# Editing a nanobody against a DUF718 domain protein

Target, a DUF718 domain protein: MTTTSTPKREEQRLAQIIRVKPEHIAEYVRIHNPIPEPIERRIRECNIIDYSIFHDPQTNLLFASFKYIGSDYQRDMERMRSDPETLKWWKVTDAMQESLNVNSQGSTDTSNAWWTPCREVFRQA

Starting nanobody (VHH, 124 residues): EVQLVESGGGLVQPGGSLRLSCAASGRGFSISAMGWYRQAPGKGRELVAGIDGFSGSTGYADSVKGRFTISRDNAKNTLYLQMNSLRPEDTAVYYCAFIDWQSTSTKESDMDYWGQGTLVTVSS

A model of the two together, with the target as the first chain:
Amino acid sequence: MTTTSTPKREEQRLAQIIRVKPEHIAEYVRIHNPIPEPIERRIRECNIIDYSIFHDPQTNLLFASFKYIGSDYQRDMERMRSDPETLKWWKVTDAMQESLNVNSQGSTDTSNAWWTPCREVFRQA
Amino acid sequence: EVQLVESGGGLVQPGGSLRLSCAASGRGFSISAMGWYRQAPGKGRELVAGIDGFSGSTGYADSVKGRFTISRDNAKNTLYLQMNSLRPEDTAVYYCAFIDWQSTSTKESDMDYWGQGTLVTVSS
């Protein structure tokens, strides 16, 4: 057997954290099981796959982890922000969340991140 | 692992221009924070210009603002520094540097990878 080929496009694991407001935890979980189809579709169109959000009940941190498979992240994020269904969704979810960046105005803020990016410090294939 | 190779340095007269390039290998170019640093003889390394990994926003040291422009080409995995109106005090070894994750920082202490440097000499 010949060796398997290397993937054609680089995959990058990204991680982000934010806090969910305690009074909104149950609703947050409910609206993500499942997310609206237009939201799920736009996420895929913007080169995001293998997307999970974890909740730590002790701290109420939400940990998002996903693979980015595109080549121009800022362009793909502009495509997210230009989608009316995504904007409607973010207004709902932003209201349930508290950013760790006190200066952030929400998911559309390009200067002050709403979700805080986290550094990957270990990966085992 | 990211490997960085700078090019474009050289000797130039005051008032002249140079464009530095930093070719990056590896993955995640468009999600990385990156920047240009310089080190003059006998001095510490200082930030010249940076691009954050979140929004792609650019920032500049006060000493170069209005004269230098940082940019990148995601298709070519290349970071650029356009240097105009060069002055003798711009003489330095210029380094590109990367943080290989989506950082909003461009601080020197947060940089993961450094290029070998390219010399820019500005003299009459």

The site combined strand residues Q12, L14 and Y68 of the target with its helical residues Y73 and Q74. Around them lay target loops carrying E10, S71, D72, T110, A113 and the stretch from P117 to R119. Numbering is sequential along each chain and follows no antibody scheme. All binding outcomes, like the structures behind them, were predicted rather than measured.

In the starting model, the binder's CDR1 lay against target E10, Q12, L14 and the segment from S71 to Q74. CDR2 reached target Q74, T110 and A113, while CDR3 covered target Y73 and P117 to R119. Binder framework residues R72 and N74 added hydrogen bonds to target Q74 and D72, respectively. Each round edited the best binder so far, here called the template, and was compared with it.

## Round 1: T106V

The CDR3 edit T106V gave a predicted gain and was carried forward. Neither threonine nor valine made a lasting contact with the target, so the interface did not explain the result. Swapping a hydroxyl for a methyl group at nearly constant size may have suited the conformation of the loop itself.

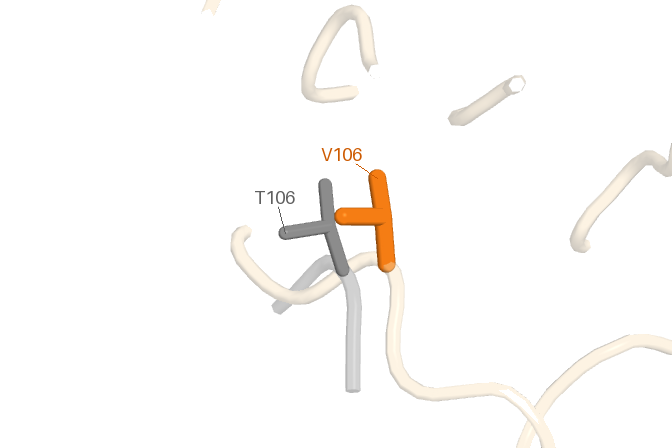
T106V, with the old side chain gray and the new one orange; target residues, blue in close-ups, are too distant to appear here. Only one of the repeated predictions is pictured each time, with dashes for its possible hydrogen bonds; the text goes by what most predictions agree on, which may be fewer bonds.

## Round 2: S55G+I99L+Q102T

S55G+I99L+Q102T ranked far lower than the template and was dropped. In the template, binder S55 in CDR2 only grazed target Q74 and T110, and binder I99 in CDR3 had no consistent partner on the target. Binder Q102, also in CDR3, rested against target L14, Y73 and P117. The variant could not be placed reliably on the target. Q102T altered the most engaged residue, but this round could not separate the edits.

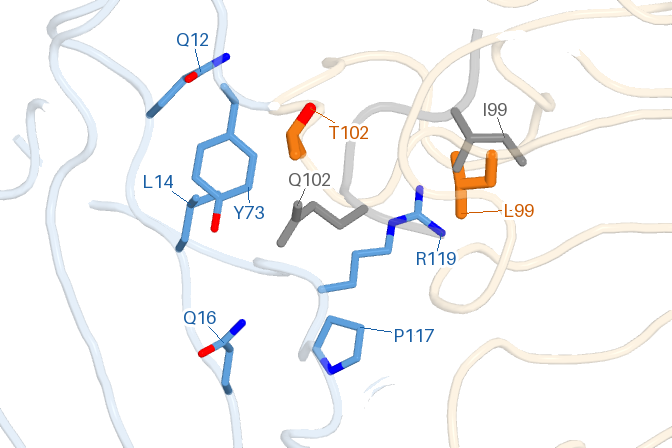
Q102T and I99L, with target Q12, L14, Q16, Y73, P117 and R119.

## Round 3: F54I

The predicted effect of F54I, in CDR2, was neutral, and the template kept phenylalanine. Both residues made a backbone hydrogen bond to target Q74 and lay against target A113. Isoleucine also reached target P117, and binder S30 gained packing against target Y73. The aromatic ring thus appeared dispensable when another hydrophobic side chain took its place.

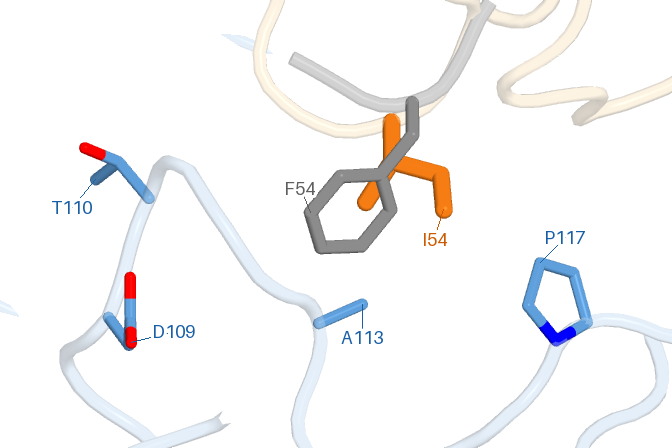
F54I, with target D109, T110, A113 and P117.

## Round 4: Q102T

On its own, Q102T produced a large predicted loss and was not kept. Glutamine had fitted against target L14, Y73 and P117, whereas the threonine variant had no dependable binding position. Threonine is shorter and branches next to the backbone, so it probably could not fill the same space. This edit was sufficient for a loss like that in round 2, although the effects of the other two remained open.

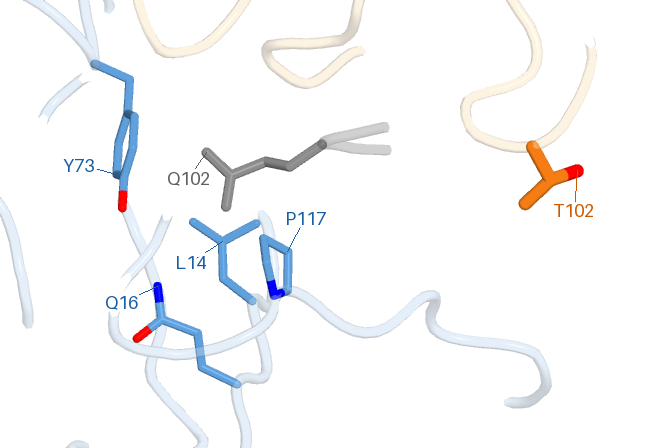
Q102T laid onto the template's pose, with target L14, Q16, Y73 and P117.

## Round 5: G28D+I31T+S55D

G28D+I31T+S55D was predicted to diminish binding sharply, and the template stood. In the binder's CDR1, G28 had made a backbone hydrogen bond to target E10, and I31 had nestled among target Q12, L14, Y68 and Y73. Binder S55 had been peripheral.

The variant's placement was too uncertain to assign new contacts. An aspartate near target E10 could have caused charge repulsion, and threonine would have offered less nonpolar surface to the target's leucine and tyrosines. Neither explanation was tested separately, and S55D may also have contributed.

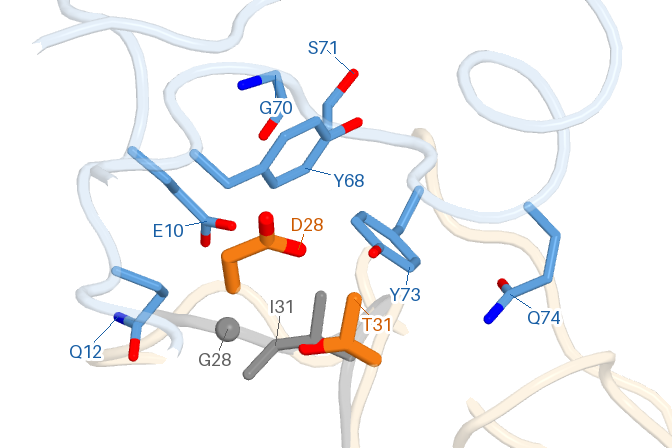
I31T and G28D laid onto the template's pose, with target residues including E10, Q12, Y68 and Y73.

## Round 6: S30Y

S30Y, in CDR1, was expected to hurt binding badly and was discarded. The serine had formed hydrogen bonds to the backbone of target S71 and Y73, sat against target D72 and bonded to target Q74 through its own backbone. With tyrosine, no convincing arrangement of the complex emerged. A hydroxyl at the end of a bulky ring probably could not reproduce this close polar fit.

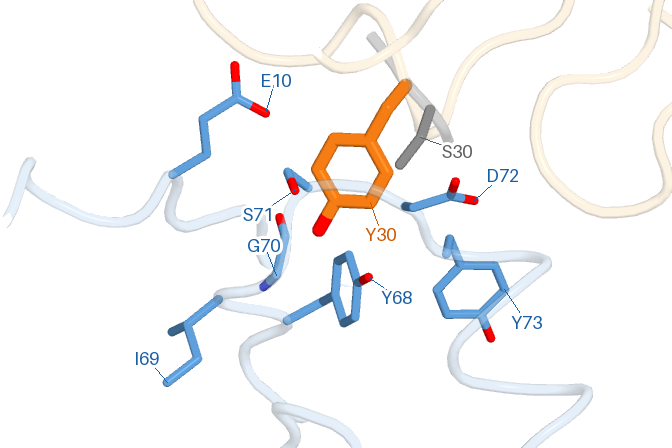
S30Y laid onto the template's pose, with target E10 and Y68 through Y73.

## Round 7: G26Y

With G26Y in CDR1, the design ranked about level with the template, which was retained. Glycine and tyrosine alike only brushed target E10. This position at the rim seemed to have room for a large side chain but little for it to engage.

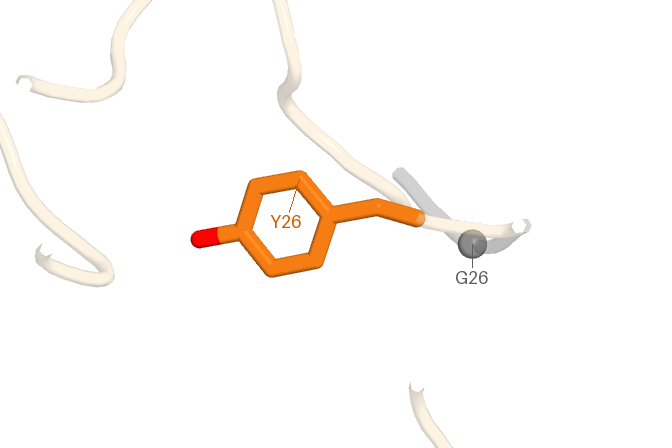
G26Y, with no target residue near enough to be drawn.

## Round 8: D112G

The predicted effect of D112G was strongly negative, so aspartate stayed. This CDR3 residue had formed a salt bridge with target R119, and the glycine variant could not be positioned with confidence. Loss of the charge pair was the likeliest cause, though glycine may also have loosened the loop.

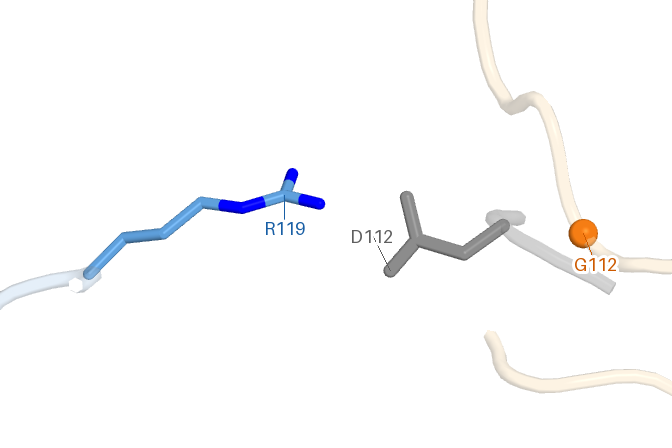
D112G laid onto the template's pose, with target R119.

## Round 9: S30G

S30G ranked lower and was set aside. Glycine removed the hydroxyl that had bonded to the backbone of target S71 and Y73, and the resulting complex was poorly defined. Together with the larger loss for tyrosine, this suggested that binder position 30 needed both small size and a hydrogen-bonding side chain.

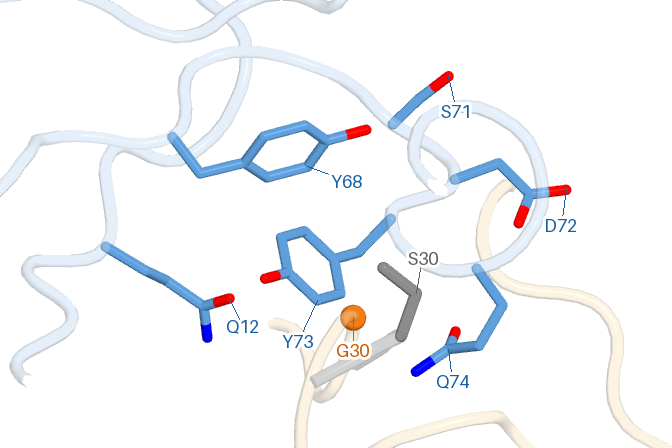
S30G, with target Q12, Y68 and S71 through Q74.

## Round 10: S55G+Q102W+K107P

A large predicted loss followed S55G+Q102W+K107P, and the template was unchanged. Of the original binder residues, only Q102 had been closely engaged, against target L14, Y73 and P117. Binder S55 lay at the margin, and K107 in CDR3 had no persistent target contact. No trustworthy placement was found for the variant. The bulk of tryptophan or the backbone restriction of proline could have been responsible, but the combination did not distinguish the edits.

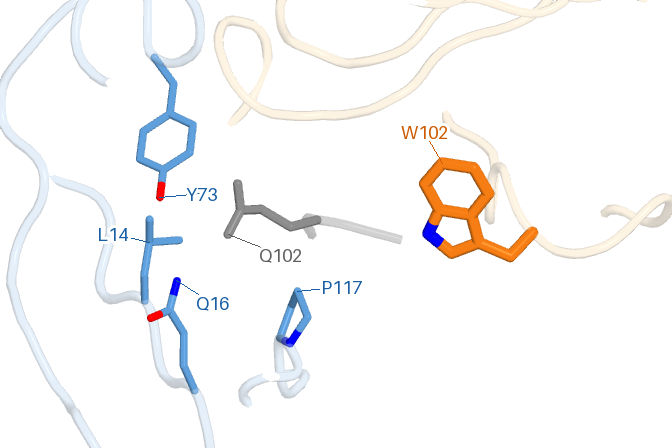
Q102W laid onto the template's pose, with target L14, Q16, Y73 and P117.

## Round 11: R27G

R27G, in CDR1, was expected neither to help nor to hurt and was not adopted. Arginine had lain along target E10 and Q12 and bonded to the backbone of target E11, but it also sat near the like charge of target R123. Glycine only skimmed target K8 and Q12. Relief from repulsion may have offset the lost contacts, or those contacts may have contributed little.

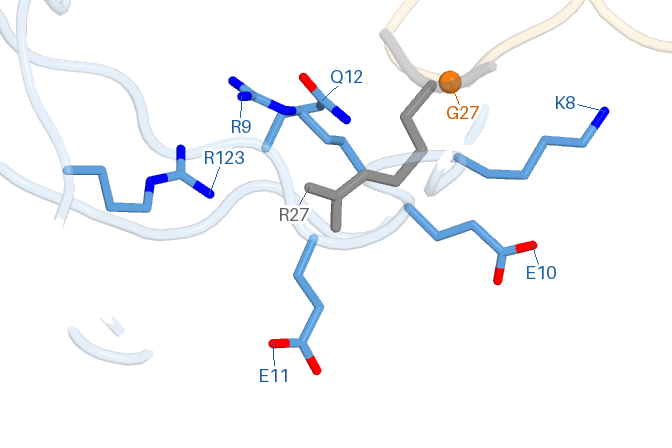
R27G, with target K8 through Q12 and R123.

## Round 12: Q102N

Q102N left the ranking essentially unchanged, and glutamine remained in the template. Asparagine still touched target L14 and made a hydrogen bond to target Y73, while binder T104 took up contact with target P117. A backbone hydrogen bond to target Q74 shifted from binder F54 to G53, and binder I31 lost contact with target L14. The contrast with threonine suggested that a shorter side chain was acceptable if it kept the amide and did not branch beside the backbone.

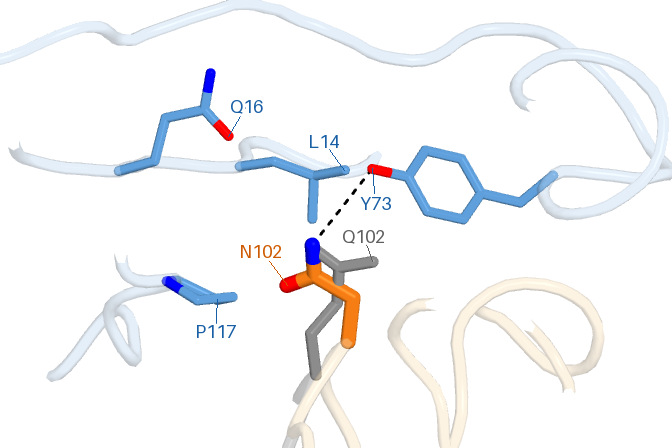
Q102N, with target L14, Q16, Y73 and P117.

## Round 13: S55G

On its own, S55G was predicted to boost binding and entered the template. Like serine, glycine made only glancing contact with target Q74 and T110. However, binder S57 gained hydrogen bonds to target S111 and the backbone of target T110, and binder S30 settled against target Y73. Glycine's backbone freedom may have let CDR2 fit the target loop more closely. The losses in rounds 2 and 10 were therefore unlikely to have come from S55G itself.

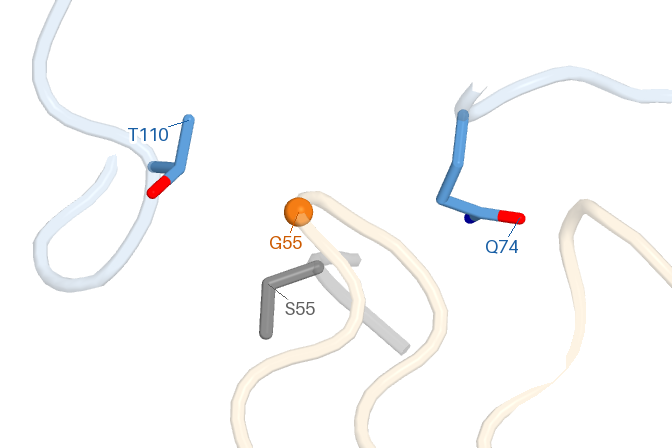
S55G, with target Q74 and T110.

## Round 14: D52N+I99M+D110E

D52N+I99M+D110E had a negative predicted effect and was not carried forward. Binder position 52 in CDR2 and positions 99 and 110 in CDR3 lacked stable target contacts both before and after. Elsewhere, binder Q102 gained a hydrogen bond to target Y73, and binder F54 lost its backbone bond to target Q74. An indirect change in loop shape was possible, but the contacts did not identify a responsible edit.

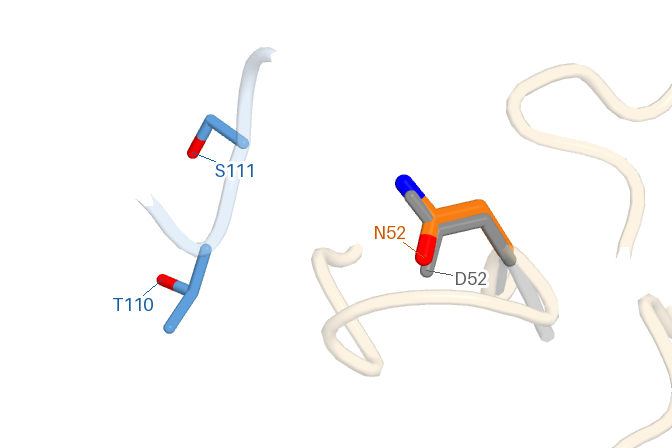
D52N, with target T110 and S111.

## Round 15: F54I+S57A+D110E

F54I+S57A+D110E ranked higher and became the template. Binder I54 preserved the backbone bond to target Q74 and the contact with target A113, while exchanging target T110 for P117. Binder A57, also in CDR2, gave up serine's hydrogen bonds and instead leaned on target S111. Binder E110 had no regular target contact. Binder G53 gained a backbone bond to target Q74, whereas binder G28 lost its bond to target E10 and binder T104 its contact with target P117.

Compact nonpolar side chains may have suited this target loop. No single edit could be credited, however: F54I had been neutral on an earlier template, D110E had appeared in a losing combination, and S57A was never tried alone.

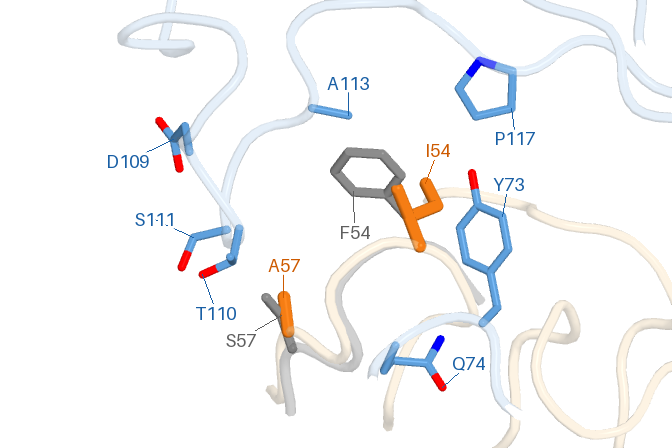
F54I and S57A, with target residues including Q74, T110, S111, A113 and P117.

## Round 16: Q102W

Q102W alone brought a large predicted loss and was rejected. Tryptophan kept glutamine's contacts with target L14, Y73 and P117 and extended to target A15, Q16 and F66. Binder G28 and I31 regained contact with target E10 and Q12, respectively, while binder I54 lost target A113. The broader footprint did not explain the loss. The rigid ring may have strained a position better suited to a slim polar amide.

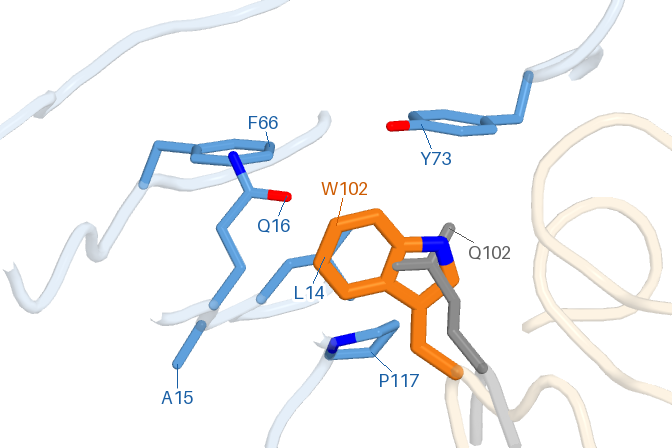
Q102W, with target L14, A15, Q16, F66, Y73 and P117.

## Final design: F54I+S55G+S57A+T106V+D110E

The best design was the one from round 15: EVQLVESGGGLVQPGGSLRLSCAASGRGFSISAMGWYRQAPGKGRELVAGIDGIGGATGYADSVKGRFTISRDNAKNTLYLQMNSLRPEDTAVYYCAFIDWQSTSVKESEMDYWGQGTLVTVSS

It ranked far higher than the starting nanobody, and its interface was predicted with moderate confidence. Binder S30, I31, W101, Q102 and D112 were unchanged, and binder D100 had joined D112 in forming a salt bridge with target R119.

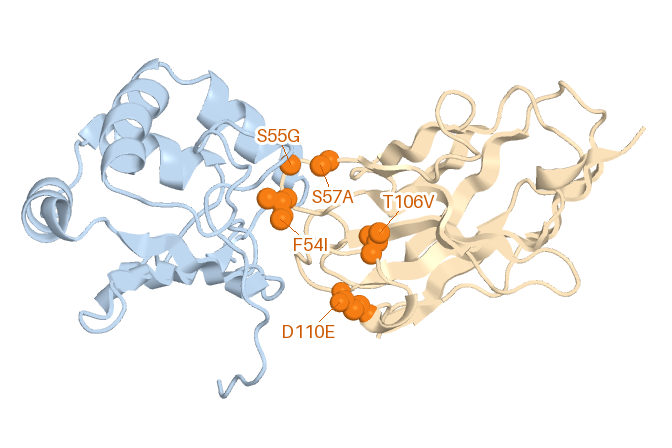
The whole final complex, with the target pale blue, the binder pale orange and the side chains that differ from the start as orange spheres.

## What this target wants from a binder

The predictions favored serine at binder position 30 to bond with the backbone of target S71 and Y73, glutamine or asparagine at binder position 102 beside target L14 and Y73, and aspartate at binder position 112 opposite target R119. Hydrophobic contacts also persisted from binder I31 to target L14 and Y73, and from binder W101 to target P117 through R119, although neither position was tested alone.

In the binder's CDR2, the predictions favored glycine at 55 and accepted phenylalanine or isoleucine at 54. Alanine at 57 was supported only together with I54 and E110. Valine at binder position 106 was favored without any lasting target contact, and binder positions 26 and 27 tolerated the edits tried.

The predictions argued against removing or greatly enlarging the side chain at binder position 30, placing threonine or tryptophan at 102, removing the acidic side chain at 112, and combining G28D+I31T+S55D or D52N+I99M+D110E. Touching more of the target did not by itself improve predicted binding.